Mutating a minibinder against a Fur family ferric uptake regulator

The target is a ferric uptake regulator of the Fur family, from Bacillota: MEYRCTKQYQAIYDFVTKNRCHPTAEEVYSEIVKEIPNISLKTVYRNLYKLVDEGKIARISLANQKDRFDGDTTNHYHLCCSKCHQFMDFDLPYQNQLNEMASQKSNYQIMAHTIIFKGICPQCLKKIK

The starting design is a minibinder of 87 residues: QSQEEKDVAFLNRLYDQLKNGEATSEQVLEQLRRAAIGKSDGEVRKALEVLETFVKEADEEESEEERELNDQFFRDFIRHHGFRFRQ

Structure prediction before any mutation:
């Protein structure tokens, strides 16, 4: 029913936007099923991709990992630990000058860029010692 | 038929092959590898994982409504992943 779909959609949207945890679809499912026990993973996928299509959340593509979803649709950067795969926002101001430099070096009108910094988080660095 | 309609149809055919037991996951993966334009193996595997999830959770007697929802999802998935399939 449309009312149930609206509740499922809203719950998924609220989880992705409130928690700043950049969840995978499976992580969203694991949390939403606690509130909506009959929800399926297929339904979670459908709502996430609908939200992305509508511009309400962003999809973060990772070459060798599952996609993550981000409630912050503004241009910003992320950190990813290469050891434990922790994924988080990086509080570096968006570097508009990179877009300008790319425009000067190409015949493109550059609209945006993304950066995911890959490294080893402090917790994993302690384990290397 | 638009390219998007062809790409959705391609994904539906692979979904049906898996659902009906006409192809294994590895056979579907190989079809995806051959057809996907400009995609890494990791990206192709993401498509397979989605198809497997939808098959696992499909009803034995798939309704027209469920089929339409699948079509819409595949369209959104293709758009946001930038998939094109050579056919």
């Amino acid at each position: 029913m449309e009312y149930r779909c609206t509740k499922q959609y809203q719950a998924i949207y609220d989880f992705v936007t409130k928690n700043r945890c950049h969840p995978t679809a499976e992580e969203v499912y694991s949390e939403i099923v606690k509130e909506i026990p009959n929800i399926s993973l297929k339904t979670v996928y459908r709502n996430l991709y609908k939200l992305v299509d509508e511009g309400k959340i962003a999809r973060i593509s990772l070459a060798n990992q599952k996609d993550r979803f981000d409630g912050d649709t503004t241009n910003h950067y992320h950190l990813c630990c290469s050891k434990c795969h922790q994924f988080m926002d990086f509080d570096l101001p968006y570097q508009n000058q990179l877009n300008e430099m790319a425009s000067q070096k190409s015949n493109y009108q550059i609209m945006a860029h993304t950066i995911i910094f890959k490294g080893i988080c402090p917790q994993c660095l302690k384990k290397i010692k | 038929q638009s390219q998007e309609e062809k790409d959705v149809a391609f994904l539906n055919r692979l979904y049906d092959q898996l659902k009906n037991g006409e192809a294994t996951s590895e056979q579907v993966l190989e079809q995806l590898r051959r057809a996907a334009i400009g995609k890494s193996d990791g990206e192709v595997r993401k498509a397979l994982e989605v198809l497997e999830t939808f098959v696992k959770e499909a009803d034995e007697e798939e309704s027209e409504e469920e089929r339409e929802l699948n079509d819409q999802f595949f369209r959104d998935f293709i758009r946001h992943h930038g998939f094109r399939f050579r056919q």

The site centres on a target helix that presents Leu41, Tyr45, Tyr49 and Val52 for nonpolar contact, alongside the positive Lys42 and Arg46 and the negative Asp53. It extends to Arg59 on a strand and to a loop carrying Lys66 and Asp67. The binder covers this surface with its third and fourth helices. All structures and binding changes described here are computational predictions, not experimental observations.

In the first candidate, Val50→Leu is predicted to render the binder less potent at binding the target. Binder Val50, in helix 3, rests against target Tyr45. Leucine is also hydrophobic but reaches further, so crowding is a plausible cause, although the variant has no reliable bound structure in which to check. The starting design remains the running best.

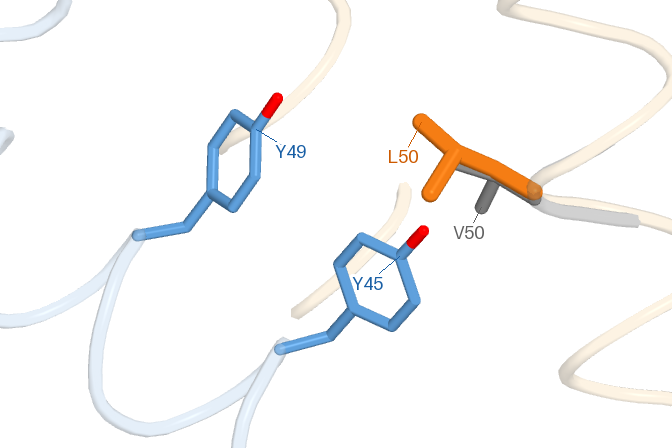
Val50→Leu is laid onto the earlier design's pose, with the old side chain in gray, the new one in orange, and target Tyr45 and Tyr49 in blue. Each close-up shows one of several predicted models, with close polar atoms joined by dashes; the text follows the consensus of the predictions, so the two can differ.

Provided Asp76→Pro is present, the binder's hold on the target is expected to loosen. Binder Asp76 touches target Asp53, bringing like charges together. Proline removes that repulsion, but it lacks the backbone amide hydrogen that a helix relies on. The variant cannot be placed on the target with confidence, and distortion of helix 4 may outweigh any electrostatic relief.

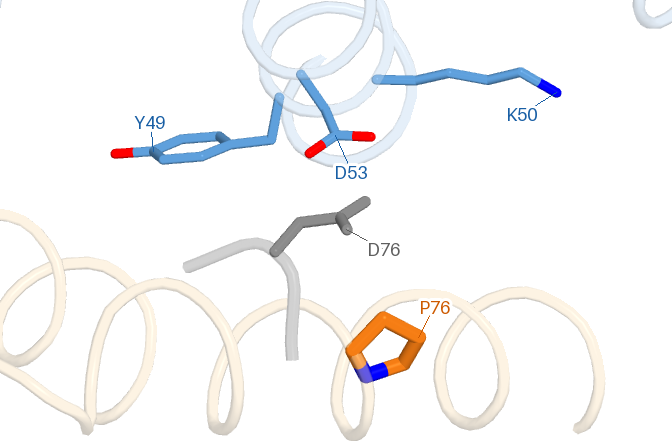
Asp76→Pro is overlaid on the earlier pose beside target Tyr49, Lys50 and Asp53.

The Phe73→Leu variant's computed affinity is lower than that of the running best. Binder Phe73 reaches from helix 4 into the middle of the site, meeting target Tyr45, Arg46 and Tyr49. Leucine's contacts are uncertain, but a smaller side chain without a flat ring probably covers this patch less well.

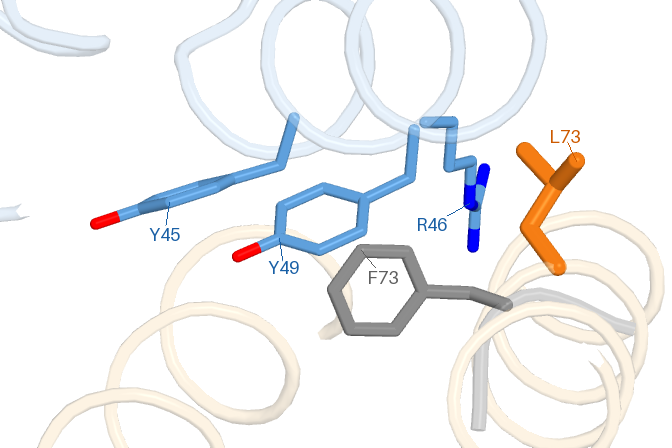
Phe73→Leu is set on the earlier pose among target Tyr45, Arg46 and Tyr49.

Incorporating Phe73→Trp is predicted to reduce affinity. Tryptophan offers the same patch a larger aromatic surface, yet no dependable complex emerges. Taken with the leucine result, this suggests that the position rewards a particular shape more than sheer hydrophobic area.

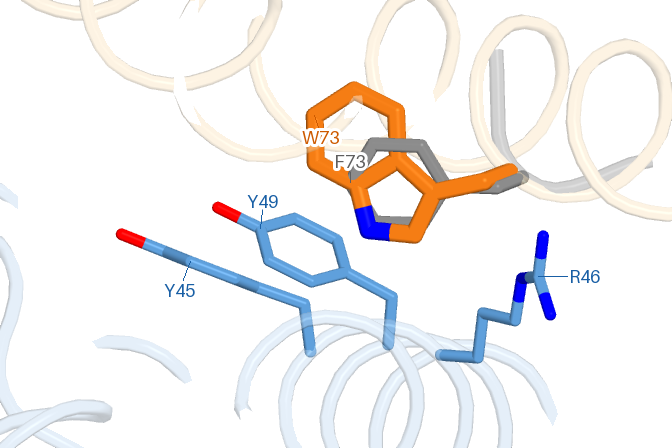
Phe73→Trp is superimposed on the earlier pose with target Tyr45, Arg46 and Tyr49.

Modelling suggests that, upon Asn70→Asp, the binder gains a great deal of affinity. Binder Asn70, in helix 4, forms a hydrogen bond to target Arg46, whereas aspartate forms salt bridges with both Lys42 and Arg46 of the target. The side chain keeps nearly the same shape, so the likely benefit is a complementary charge that demands no extra room. This candidate becomes the running best, and Asp70 is carried forward.

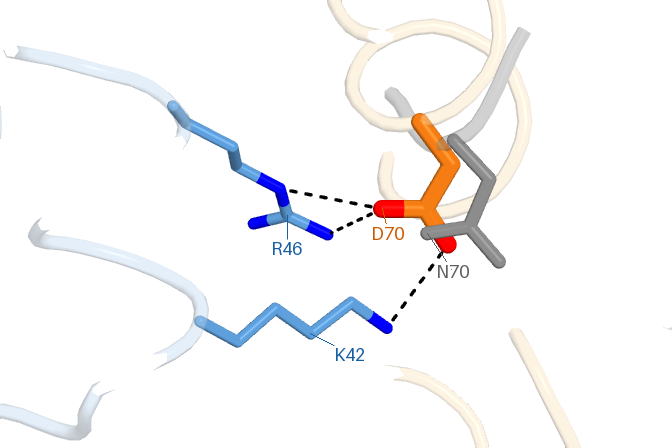
Asn70→Asp is shown with target Lys42 and Arg46.

Thr53→Trp renders the binder far less potent in the predictions. Binder Thr53, in helix 3, nestles against target Leu41 and Tyr45. The variant's placement is unresolved, but a space that suits threonine may well be too tight for a bulky indole ring.

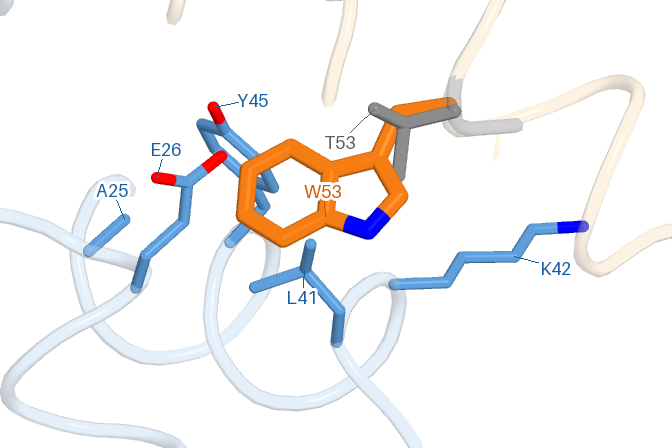
Thr53→Trp is laid onto the earlier pose near target Glu26, Leu41, Lys42 and Tyr45.

With His80→Tyr present, the binder's hold is expected to loosen sharply. In the running best, His80 of helix 4 lies against target Val52 and Asp53, donates or accepts a hydrogen bond with that aspartate, and uses its backbone to bond to target Arg59. Tyrosine gives no trustworthy bound arrangement. It is longer and carries its polar group at the tip, so it probably cannot reproduce histidine's fit.

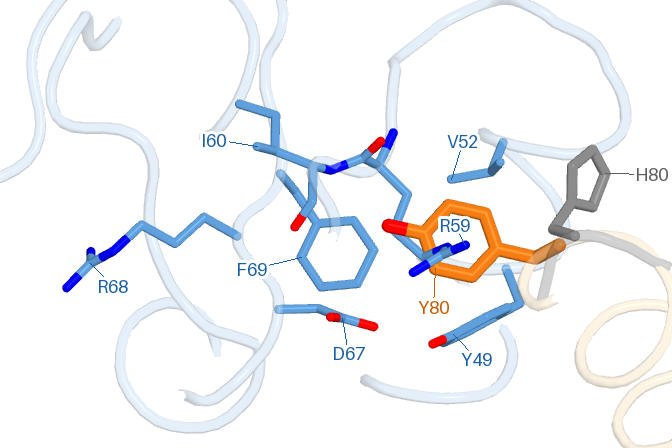
His80→Tyr is overlaid on the earlier pose, with target residues including Tyr49, Val52, Arg59 and Phe69.

Compared with the running best, the Asp70→Trp variant has much lower predicted affinity. The mutation removes the carboxylate that pairs with target Lys42 and Arg46 and substitutes a large neutral ring. Where that ring would settle is unclear, and both lost charge and added bulk could contribute.

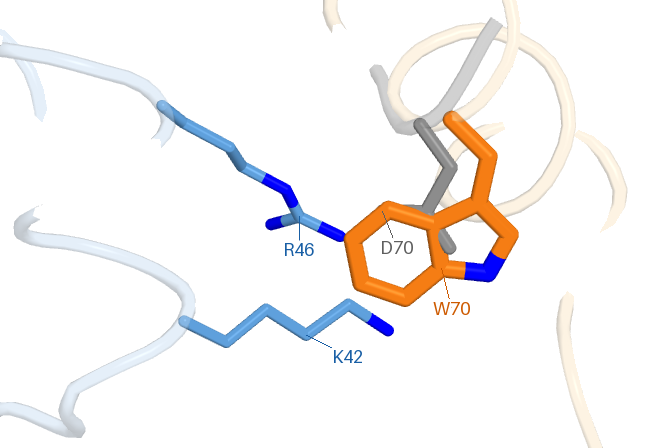
Asp70→Trp is set on the earlier pose next to target Lys42 and Arg46.

Incorporating Phe54→Tyr is predicted to reduce affinity greatly. Binder Phe54, in helix 3, sits against target Lys42, Tyr45 and Arg46; lysine and arginine have nonpolar stems that a ring can lean on. Tyrosine adds only a hydroxyl, yet the binding mode becomes uncertain. Perhaps that group finds neither room nor a hydrogen-bond partner.

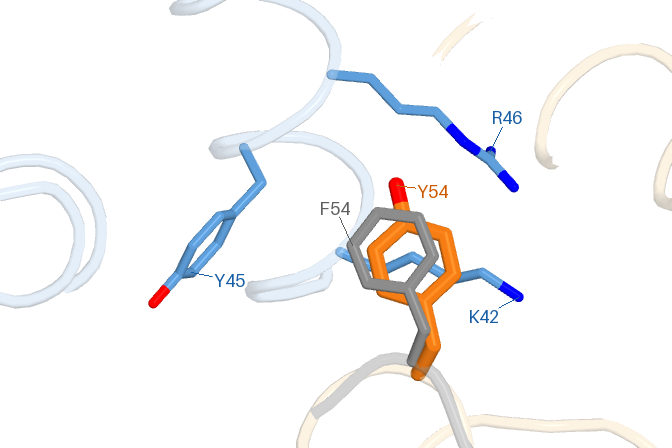
Phe54→Tyr appears with target Lys42, Tyr45 and Arg46.

Modelling suggests that, upon Phe77→Met, the binder loses much of its affinity. Binder Phe77, in helix 4, meets the aromatic target residue Tyr49. Methionine's position cannot be established, but its narrow, flexible chain is plausibly a poor substitute for a rigid ring.

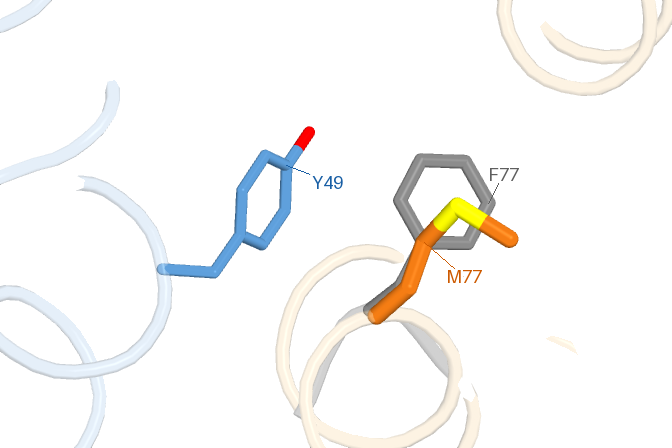
Phe77→Met is shown beside target Tyr49.

Phe73→Met is computed to render the binder much less potent. Methionine might in principle bend to fit target Tyr45, Arg46 and Tyr49, but no convincing complex results. With leucine and tryptophan also disfavoured, phenylalanine's combination of size and flatness seems to be what this patch prefers.

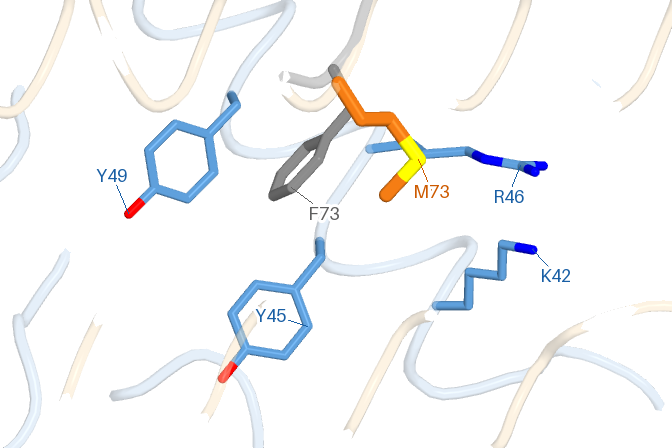
Phe73→Met is superimposed on the earlier pose among target Lys42, Tyr45, Arg46 and Tyr49.

Provided His80→Lys is present, the binder's predicted hold loosens greatly. Lysine could in theory pair with target Asp53, histidine's hydrogen-bond partner, but there is no reliable structure to show it doing so. As with tyrosine, the loss may reflect a need for a compact ring that can bond to target Asp53 while touching Val52.

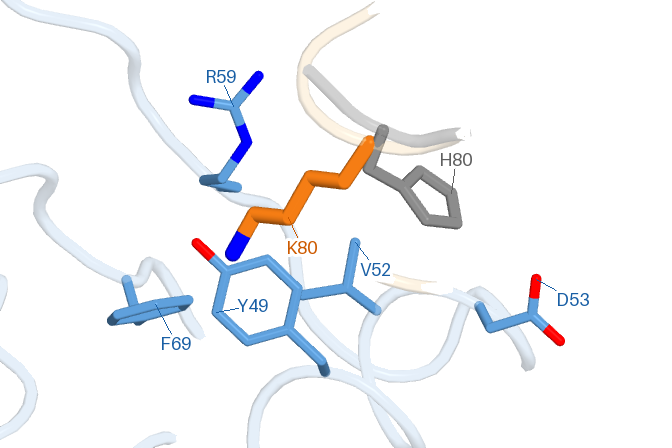
His80→Lys is laid onto the earlier pose near target Tyr49, Val52, Asp53 and Arg59.

The Phe54→Leu variant's modelled affinity is far below that of the running best. Leucine stays nonpolar but gives up the ring that spans target Lys42, Tyr45 and Arg46, and its own contacts are undetermined. Since tyrosine also fares badly, binder position 54 appears closely matched to an unsubstituted phenyl ring.

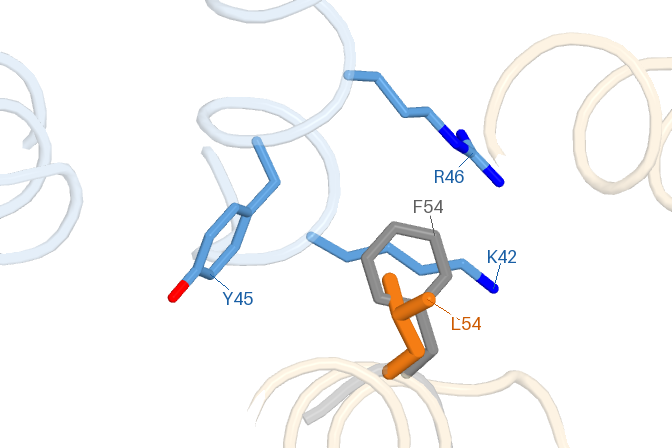
Phe54→Leu is overlaid on the earlier pose with target Lys42, Tyr45 and Arg46.

Incorporating Asp41→Glu is predicted to boost affinity greatly. At binder position 41, in helix 3, neither residue makes a persistent contact with the target, so the contacts do not explain the gain. Glutamate generally favours helices more than aspartate does and might steady the binder, but that is conjecture. This candidate becomes the running best, carrying Glu41 forward with Asp70.

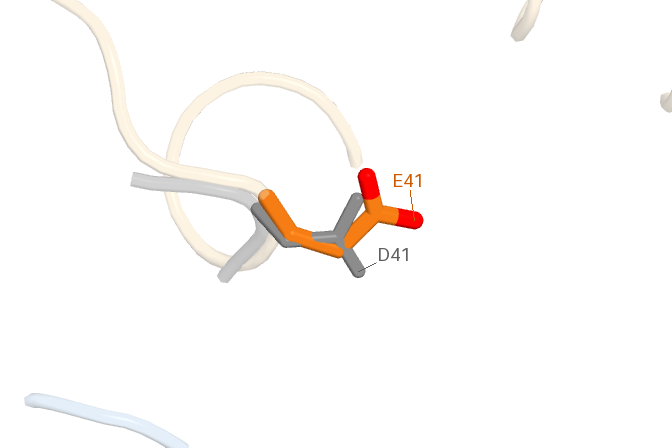
Asp41→Glu is shown with no target residue near enough to be drawn.

Modelling suggests that, upon His81→Lys, the binder suffers a large loss of affinity. Binder His81, in helix 4, hydrogen-bonds to target Tyr49 and lies against both Tyr49 and Arg59. Lysine gains a salt bridge to target Asp67, but it abandons Tyr49 and brings positive charge close to Arg59, which it still touches. Binder Lys46 also loses its close packing against target Asp67. These costs apparently outweigh the new salt bridge.

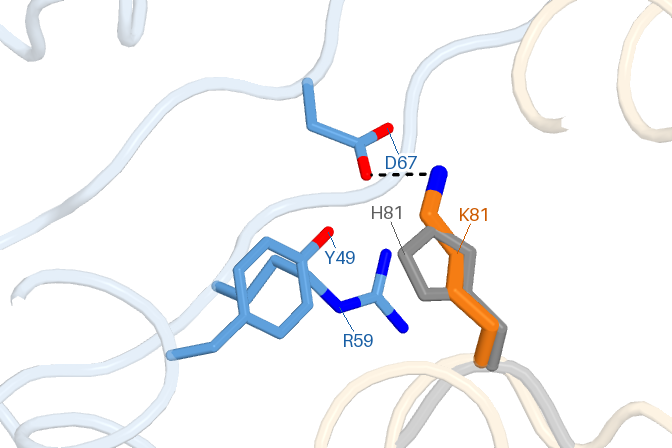
His81→Lys appears among target Tyr49, Arg59 and Asp67.

Leu69→Met leaves the binder's predicted potency about the same. Binder Leu69, in helix 4, leans on target Arg46, and methionine does likewise. This contact seems less particular about shape than those of the phenylalanines. The mutation is not carried forward.

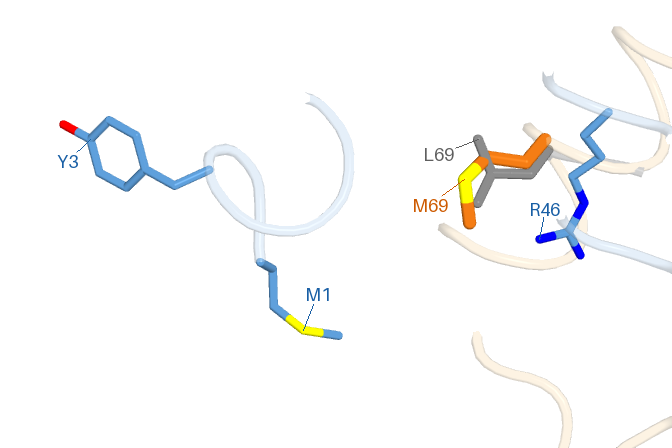
Leu69→Met is shown with target Met1, Tyr3 and Arg46.

With Asp76→Glu present, the binder's hold is expected to loosen. In the running best, Asp76 touches target Tyr49 and Asp53. Glutamate keeps those contacts and adds a hydrogen bond to the backbone of target Lys50, while its charge stays close to Asp53. The contacts offer no clear reason for the loss, though restraining a longer side chain may cost more than the bond returns.

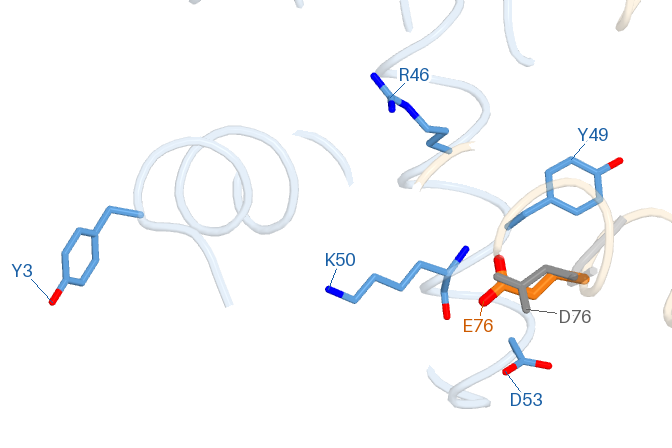
Asp76→Glu is drawn with target residues including Tyr49, Lys50 and Asp53.

The Gln72→Arg variant's computed affinity is much lower than that of the running best. Binder Gln72, in helix 4, has no lasting contact with the target. Arginine only grazes target Lys50, and elsewhere binder His81 gains a hydrogen bond to target Asp67. Extra positive charge near a lysine could be unfavourable, but so light a contact hardly accounts for so large a drop.

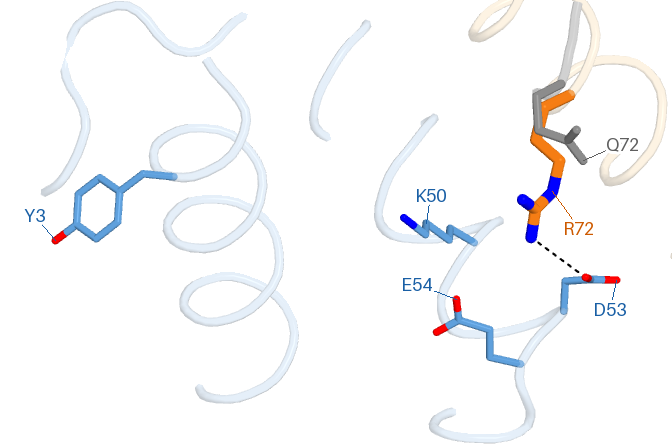
Gln72→Arg is shown near target Tyr3, Lys50, Asp53 and Glu54.

Incorporating Phe77→Tyr is predicted to reduce affinity sharply. The new ring still meets target Tyr49, but contacts shift around target Asp67, which gains a hydrogen bond from binder His81 and loses its packing with binder Lys46. The hydroxyl may disturb the neighbouring arrangement. Together with the methionine result, this points to a preference for a plain aromatic ring, and Phe77 stays.

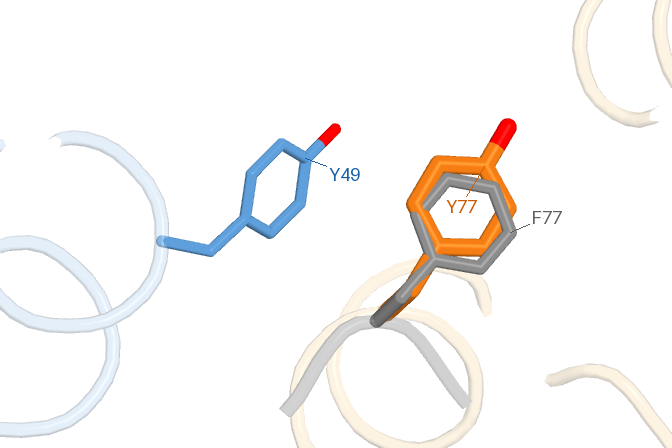
Phe77→Tyr appears beside target Tyr49.

The best design overall is Asp41→Glu/Asn70→Asp, with a confidently modelled interface and far better predicted binding than the start: QSQEEKDVAFLNRLYDQLKNGEATSEQVLEQLRRAAIGKSEGEVRKALEVLETFVKEADEEESEEERELDDQFFRDFIRHHGFRFRQ

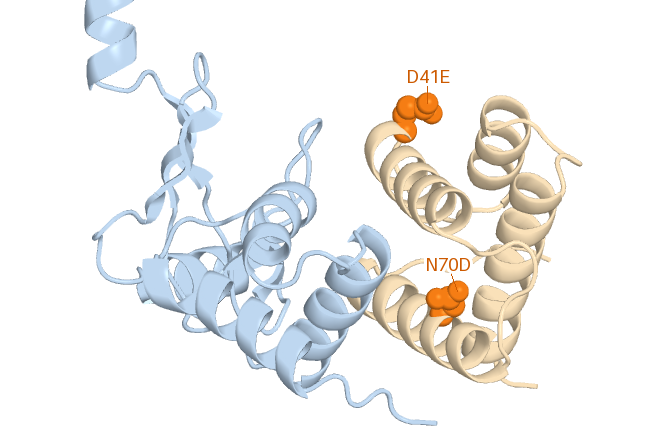
The whole final complex is shown with the target in pale blue, the binder in pale orange, and the Asp41→Glu/Asn70→Asp side chains as orange spheres.

Against this target, the predictions favour a closely fitted nonpolar centre. Binder Phe54, Phe73 and Phe77 cover the surface around target Tyr45 and Tyr49, and each is preferred to every replacement tried. Beside them, the small Val50 and Thr53 do better than the larger residues tested, while position 69 accepts leucine or methionine. Histidines at binder positions 80 and 81 combine ring contact with hydrogen bonds to target Asp53 and Tyr49, respectively.

Around that centre, the predictions favour negative charge facing target Lys42 and Arg46, most clearly from binder Asp70. Binder Glu57, Glu62 and Glu66 also engage this region, and binder Lys46, Glu49 and Arg79 form salt bridges with target Asp67, Lys66 and Asp53, respectively, though no candidate tests their importance. Away from the interface, glutamate is favoured over aspartate at binder position 41, for reasons that remain unclear. The changes to avoid in the binder, by these predictions, are reshaping the phenylalanines or histidines, adding bulk at 50, 53 or 70, placing proline or glutamate at 76, and putting long positive side chains at 72, 80 or 81.